Scientist: What is the target, and where does the binder sit?

Colleague: It is an Amphi-Trp domain-containing protein from Halobacteria. The site spans strands and loops, mixing arginines and a lysine with nonpolar and acidic residues.

Scientist: Here is the target: MVEDRTTDGKRIAQLLSSEVSSREDSGLDGLEVVNADADVEPSADGELAYEIAFREDGDETTDGDDGDAVLAEVYVHDERVRVEFRERVDAAADAAEEVGLRVRPKAVRPPRTLVFVEDGAEVKRATDVFVAVL

And the starting design, a 68-residue helical minibinder: NSKIKELEKILKKLEEAYDEVFEISQILEKSGLDEKEQDKIYKKLDKIQMVLWREIFKVIKEIERLKQ

In silico complex, binder last:
């Protein structure tokens, strides 16, 4: 039973982006995938594959591309994904711990929460973290 | 399994080191140093954390392999 247990970081990131963008009834319809780099190559330090941003309400007069709408950045490593939350950082840390994902604070100002997705089977737990922080 | 226990000790120490690096960043934030000086130190802390994560994941994978 290894179909969704891939440890390929690029594949894991693709599974996660598919969950975020695939259905409006998933509990994730307030989020969207932006700035995706289809040609990203994983590295030991992680390369930015895409961002997950708050979906703009239809009432705004701007298109919501100011960057302050970004909830999290998604980095691909060779054998894992690192999700770096820029917003809701305490809620993300609490949710990730509850679902059993590896989580740590990043030493940056202001602090960000790092959540690691280490195989394809953990993608569903990662989507639960995104739901919890909404 | 004495090898697993040795690796678990190493893992615990690496995680403690990671937490100390984060502690340093909290001290830095409150230090009163100017922004450019703080930024230099933050960049070094980021690199240290990335090195620690590489080693942490290597140890985790080896423990998992040995438990198979």
């Amino acid at each position: 039973m290894v179909e969704d247990r891939t440890t390929d970081g690029k594949r894991i990131a693709q599974l996660l982006s598919s969950e975020v963008s695939s259905r409006e009834d998933s509990g994730l319809d307030g989020l969207e995938v932006v700035n995706a780099d289809a040609d990203v190559e994983p590295s030991a330090d992680g390369e930015l594959a895409y961002e997950i941003a708050f979906r703009e309400d239809g009432d705004e007069t701007t298109d919501g591309d100011d960057g302050d709408a970004v909830l999290a950045e998604v980095y691909v490593h060779d054998e894992r994904v690192r999700v770096e939350f820029r917003e809701r950082v305490d809620a993300a840390a609490d949710a990730a711990e509850e679902v059993g994902l590896r989580v740590r604070p990043k030493a940056v100002r202001p602090p960000r929460t790092l959540v690691f997705v280490e195989d394809g089977a953990e993608v569903k737990r990662a989507t639960d973290v995104f739901v919890a922080v909404l | 399994n004495s090898k697993i226990k040795e690796l678990e000790k190493i893992l615990k120490k690496l995680e403690e080191a990671y937490d100390e690096v984060f502690e340093i960043s909290q001290i830095l934030e409150k230090s009163g140093l100017d922004e450019k000086e703080q930024d230099k130190i933050y960049k070094k802390l980021d690199k240290i954390q990335m090195v620690l994560w590489r080693e942490i994941f290597k140890v985790i994978k080896e423990i998992e392999r040995l438990k198979q």

Colleague: All structures and binding changes here are computed predictions, unconfirmed by measurement. Each step makes replacements in the incumbent, the best binder so far, and is compared with it.

Scientist: Does the E15R/F22G/F57A variant hold on to the target more tightly?

Colleague: Seemingly not; its predicted grip loosens greatly. In the incumbent, E15 forms a salt bridge with target R102, F22 lies against target P105, K106, A107 and P111, and F57 covers target R80, R102, F116 and E118. The variant has no reliable pose. Reversing a charge and removing both rings could each hurt, but their effects cannot be separated.

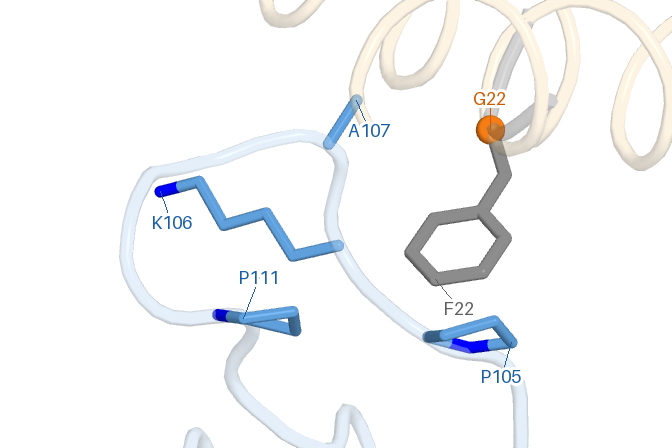
F22G on the incumbent's pose near target P105, K106, A107 and P111, with the old side chain gray, the new orange and target residues blue. These views use one predicted model apiece and draw its polar contacts as dashes; only those that persist from model to model count as bonds in the text.

Scientist: If E15I/Y18W/R54L were made, would binding suffer?

Colleague: Yes, predicted binding suffers, and the placement becomes uncertain. Binder Y18 rests on target R104 and hydrogen-bonds to the backbone of target P105, a geometry tryptophan may not reproduce. The nonpolar replacements also cannot form the salt bridges of E15 and R54 to target R102 and D45.

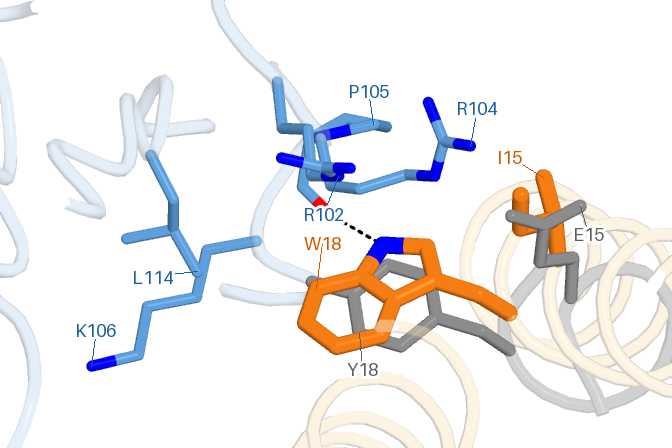
Y18W and E15I beside target R102, R104, P105 and L114.

Scientist: What does F57Y do to the strength of the complex?

Colleague: It weakens the modelled complex, leaving no dependable pose. Tyrosine only adds a hydroxyl, so the space among target R80, F116 and E118 may lack room or a hydrogen-bond partner for it.

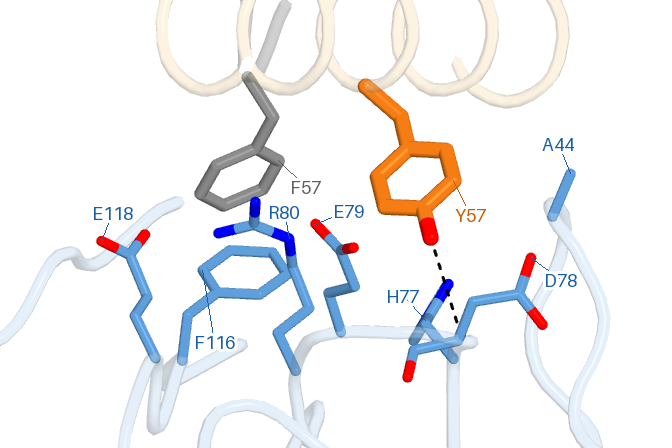
F57Y among target E79, R80, F116 and E118.

Scientist: Does Q38D/Y42W give better affinity than the incumbent has?

Colleague: No, far poorer predicted affinity. Binder Q38 hydrogen-bonds to target R109, while Y42 lies along the target's A107, V108 and R109 loop. The new contacts are uncertain, but aspartate may be too short despite its suitable charge, or tryptophan too bulky.

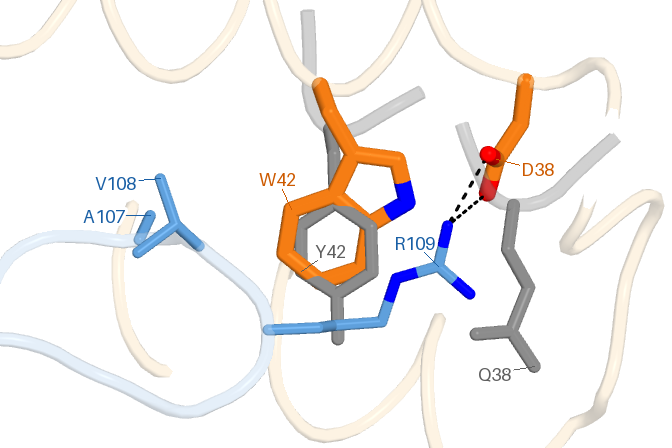
Y42W and Q38D by target A107, V108 and R109.

Scientist: Does the W53L variant hold on more tightly?

Colleague: Seemingly yes; its predicted grip tightens, and it becomes the incumbent. Tryptophan touches target R102, R104 and F116, whereas leucine keeps only F116. Elsewhere, binder E15, Y18 and K61 gain packing against target R104, P105 and E79 respectively, while F57 loses its packing on target E118. The smaller side chain may let its neighbours settle closer.

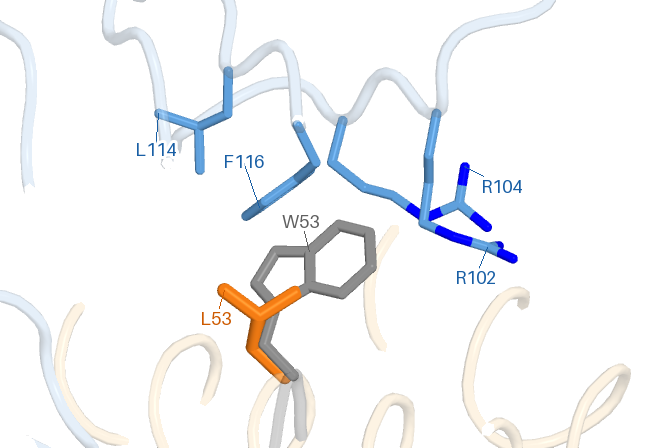
W53L facing target R102, R104, L114 and F116.

Scientist: If Y42L/D46Q were made, would binding suffer?

Colleague: Yes, severely in the prediction, with no trustworthy placement. Binder D46 only grazes target K106 in this incumbent, so losing the broad Y42 ring from target A107, V108 and R109 seems the likelier cause, though neither replacement is isolated.

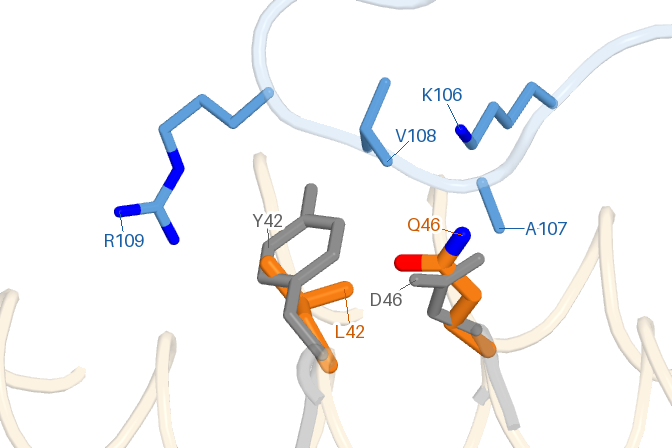
Y42L and D46Q on the incumbent's pose, near target K106 through R109.

Scientist: What does Y18E/S25L do to the strength of the complex?

Colleague: It is predicted to weaken it. Binder E18 makes a salt bridge with target R104 but gives up tyrosine's packing and backbone hydrogen bond at target P105. L25 touches target A107, as serine does. Binder D46 and F57 gain contacts, yet E15 loses its salt bridges to target R102 and R104. The new glutamate may simply displace an existing partner.

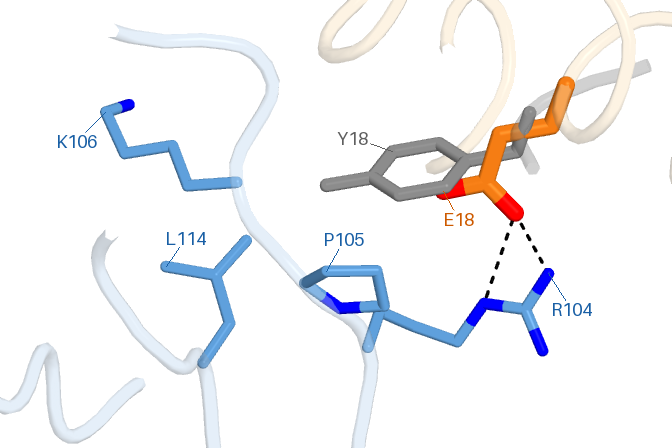
Y18E beside target R104, P105, K106 and L114.

Scientist: Does F22V/F57D give better affinity than the incumbent has?

Colleague: No, much poorer computed affinity, without a credible pose. Valine probably cannot span the target surface from P105 to P111 as F22 does. Aspartate might suit target R80, but it cannot replace the F57 ring against target F116.

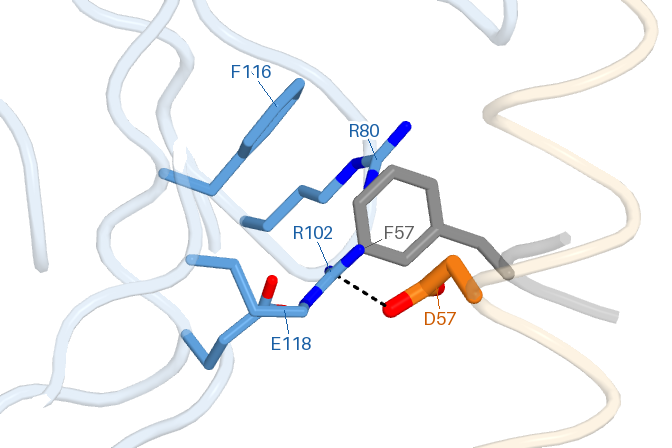
F57D among target R80, R102, F116 and E118.

Scientist: Does the L11K/R54K variant hold on more tightly?

Colleague: Seemingly yes, by prediction, and both replacements join W53L in the incumbent. K54 keeps the salt bridge to target D45 and adds packing against target A44. Binder position 11 has no stable target contact before or after. Binder Q49 gains packing on target K106, while K61 leaves target E79. Either replacement could be responsible.

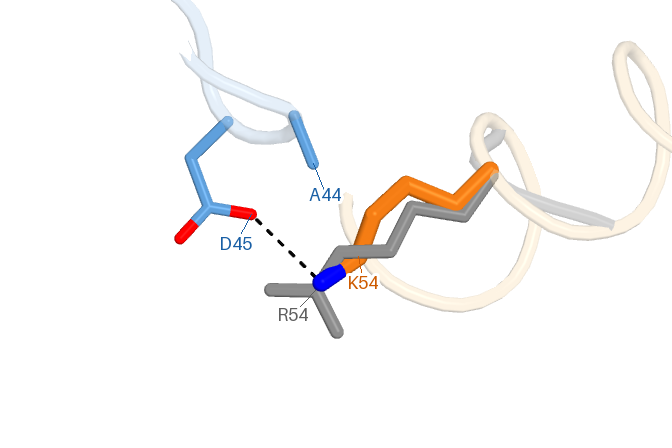
R54K next to target A44 and D45.

Scientist: If E29H/Y42F were made, would binding suffer?

Colleague: No, it is expected to hold about steady, so the incumbent stays. H29 still touches target R109 but lacks glutamate's salt bridge. F42 keeps tyrosine's contacts with target A107, V108 and R109, suggesting that the ring matters more than the hydroxyl here.

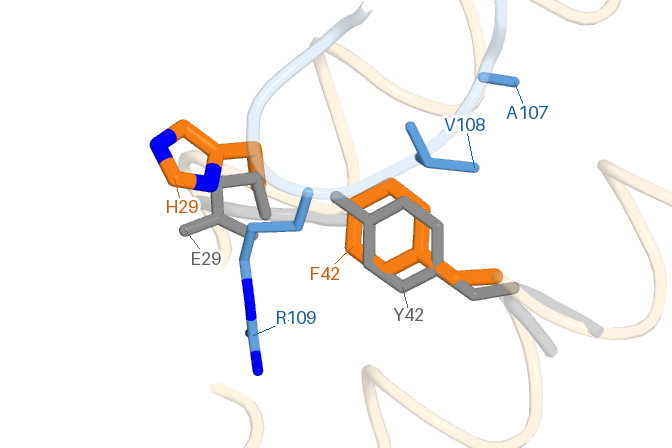
Y42F and E29H along target A107, V108 and R109.

Scientist: What does Y18Q do to the strength of the complex?

Colleague: It greatly weakens the predicted complex, and no clear pose emerges. Glutamine can form hydrogen bonds, but probably cannot both cover target R104 and reach the backbone of target P105 as the longer, rigid tyrosine does.

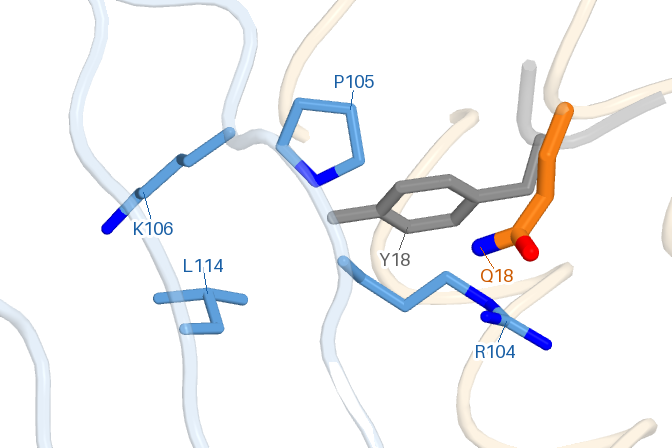
Y18Q on the incumbent's pose, near target R104, P105, K106 and L114.

Scientist: Does E15D/D46Q/Q49Y give better affinity than the incumbent has?

Colleague: No, far poorer predicted affinity, with the placement unresolved. Binder Q49 hydrogen-bonds to the target backbone at P105 and A107, and tyrosine is unlikely to mimic its amide. Aspartate shortens the reach of binder position 15 toward target R104, while D46 has only a marginal contact with target K106 to lose. The blame may be shared.

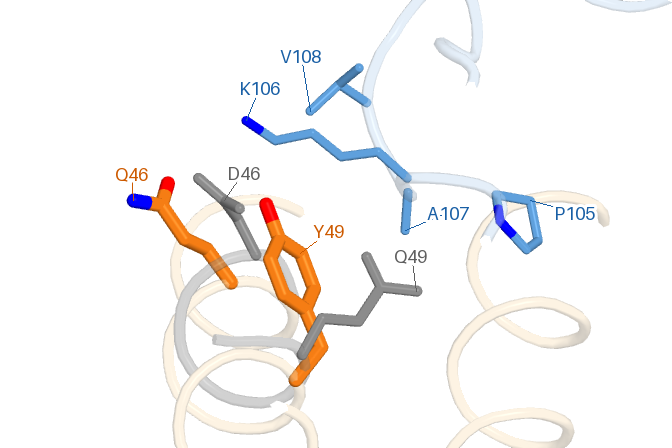
Q49Y and D46Q on the incumbent's pose, beside target P105 through V108.

Scientist: Does the Y18W/D46V variant hold on more tightly?

Colleague: Seemingly not; its modelled grip loosens sharply, and its contacts are uncertain. Tryptophan may again disrupt the fit of Y18 against target R104 and P105. D46 hardly meets target K106, but valine is a poor helix former and could add a cost of its own.

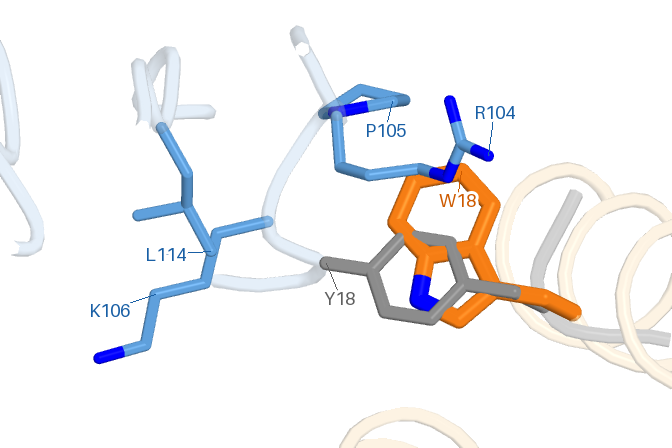
Y18W on the incumbent's pose, by target R104, P105, K106 and L114.

Scientist: If Q38D/F57R were made, would binding suffer?

Colleague: Yes, predicted binding suffers badly, with no convincing pose. Arginine puts a positive charge where F57 meets target R80, R102 and F116, which could repel the target's arginines. The hydrogen bond from binder Q38 to target R109 may be lost too.

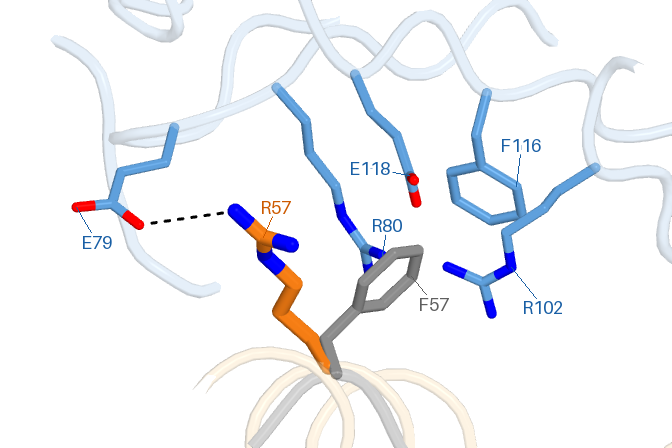
F57R among target E79, R80, R102, F116 and E118.

Scientist: What does E15Q/S25L/Q49M do to the strength of the complex?

Colleague: It weakens the computed complex greatly and leaves the pose in doubt. Methionine cannot supply the hydrogen bonds of Q49 to target P105 and A107, and Q15 lacks the charge for a salt bridge with target R104. L25 also adds bulk beside target A107. Any of these might contribute.

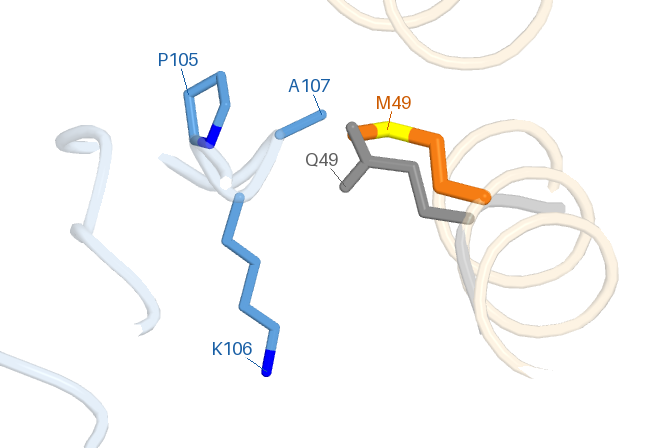
Q49M on the incumbent's pose, against target P105, K106 and A107.

Scientist: Does D19A/V21M/I60L give better affinity than the incumbent has?

Colleague: No, poorer predicted affinity. L60 meets target R102 more fully than isoleucine does, A19 loses a faint contact with target P105, and M21, like valine, only brushes target A107. Meanwhile binder F22 and Y42 both lose packing on target A107, which may outweigh the gain.

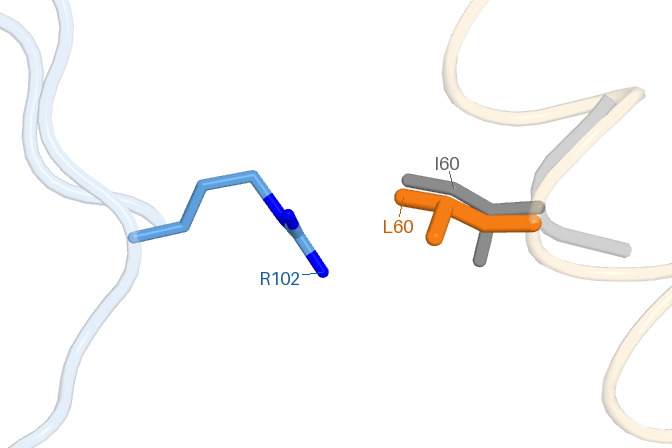
I60L beside target R102.

Scientist: Does the D19N/M50K/K54R variant hold on more tightly?

Colleague: Seemingly yes; predicted binding improves, and all three are kept. N19 skims target P105 as aspartate does, and K50 touches target D45 less than methionine does. The restored R54 keeps its bridge to target D45 without lysine's packing on target A44, and binder K61 regains target E79. These contacts don't clearly explain the improvement.

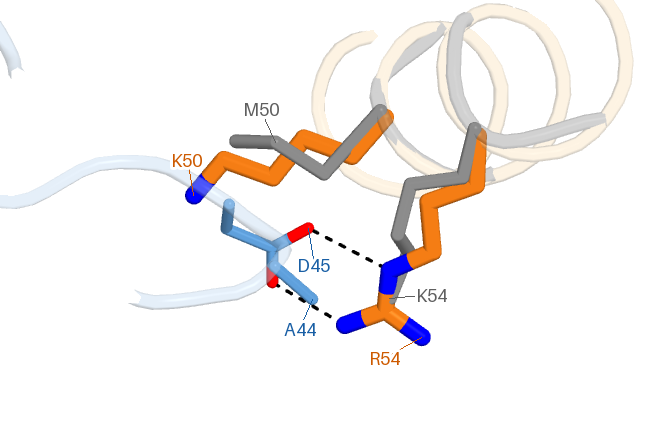
K54R and M50K near target A44 and D45.

Scientist: Which design comes out best overall?

Colleague: That one, which carries L11K/D19N/M50K/W53L relative to the start. It is predicted to bind far better than the starting design, with a confidently modelled interface.

Its sequence is: NSKIKELEKIKKKLEEAYNEVFEISQILEKSGLDEKEQDKIYKKLDKIQKVLLREIFKVIKEIERLKQ

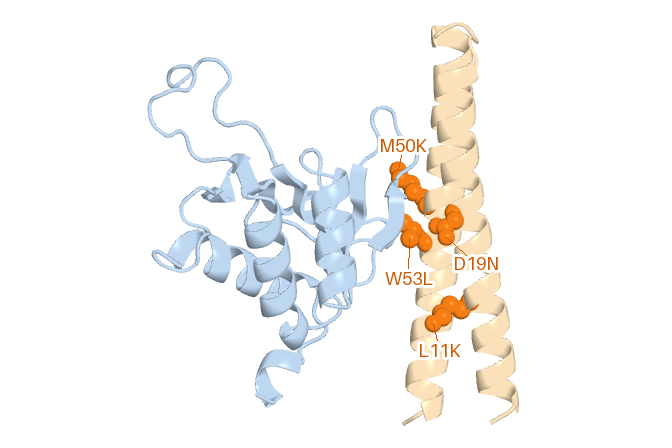
The final complex, with the target pale blue, the binder pale orange and side chains differing from the start as orange spheres.

Scientist: So what does this target want from a binder?

Colleague: The predictions favor aromatic rings and backbone hydrogen bonds along the target's R104 to P111 stretch. On the binder, that means tyrosine at 18, phenylalanine at 22, tyrosine or phenylalanine at 42, and glutamine at 49. Against target F116, they favor phenylalanine at 57 and leucine over tryptophan at 53. The evidence is cleanest at 18, 53 and 57, each changed alone; the rest is inferred from combinations.

Around that core, the favored design pairs binder E15 with target R104, binder Q38 and D39 with target R109, and binder K61 with target E79. Either arginine or lysine at binder position 54 can pair with target D45.

The predictions argue against removing or enlarging the rings of that core, making position 57 polar or charged, and trading backbone hydrogen bonds for bulk or a new salt bridge. An added contact need not help when its neighbours lose theirs.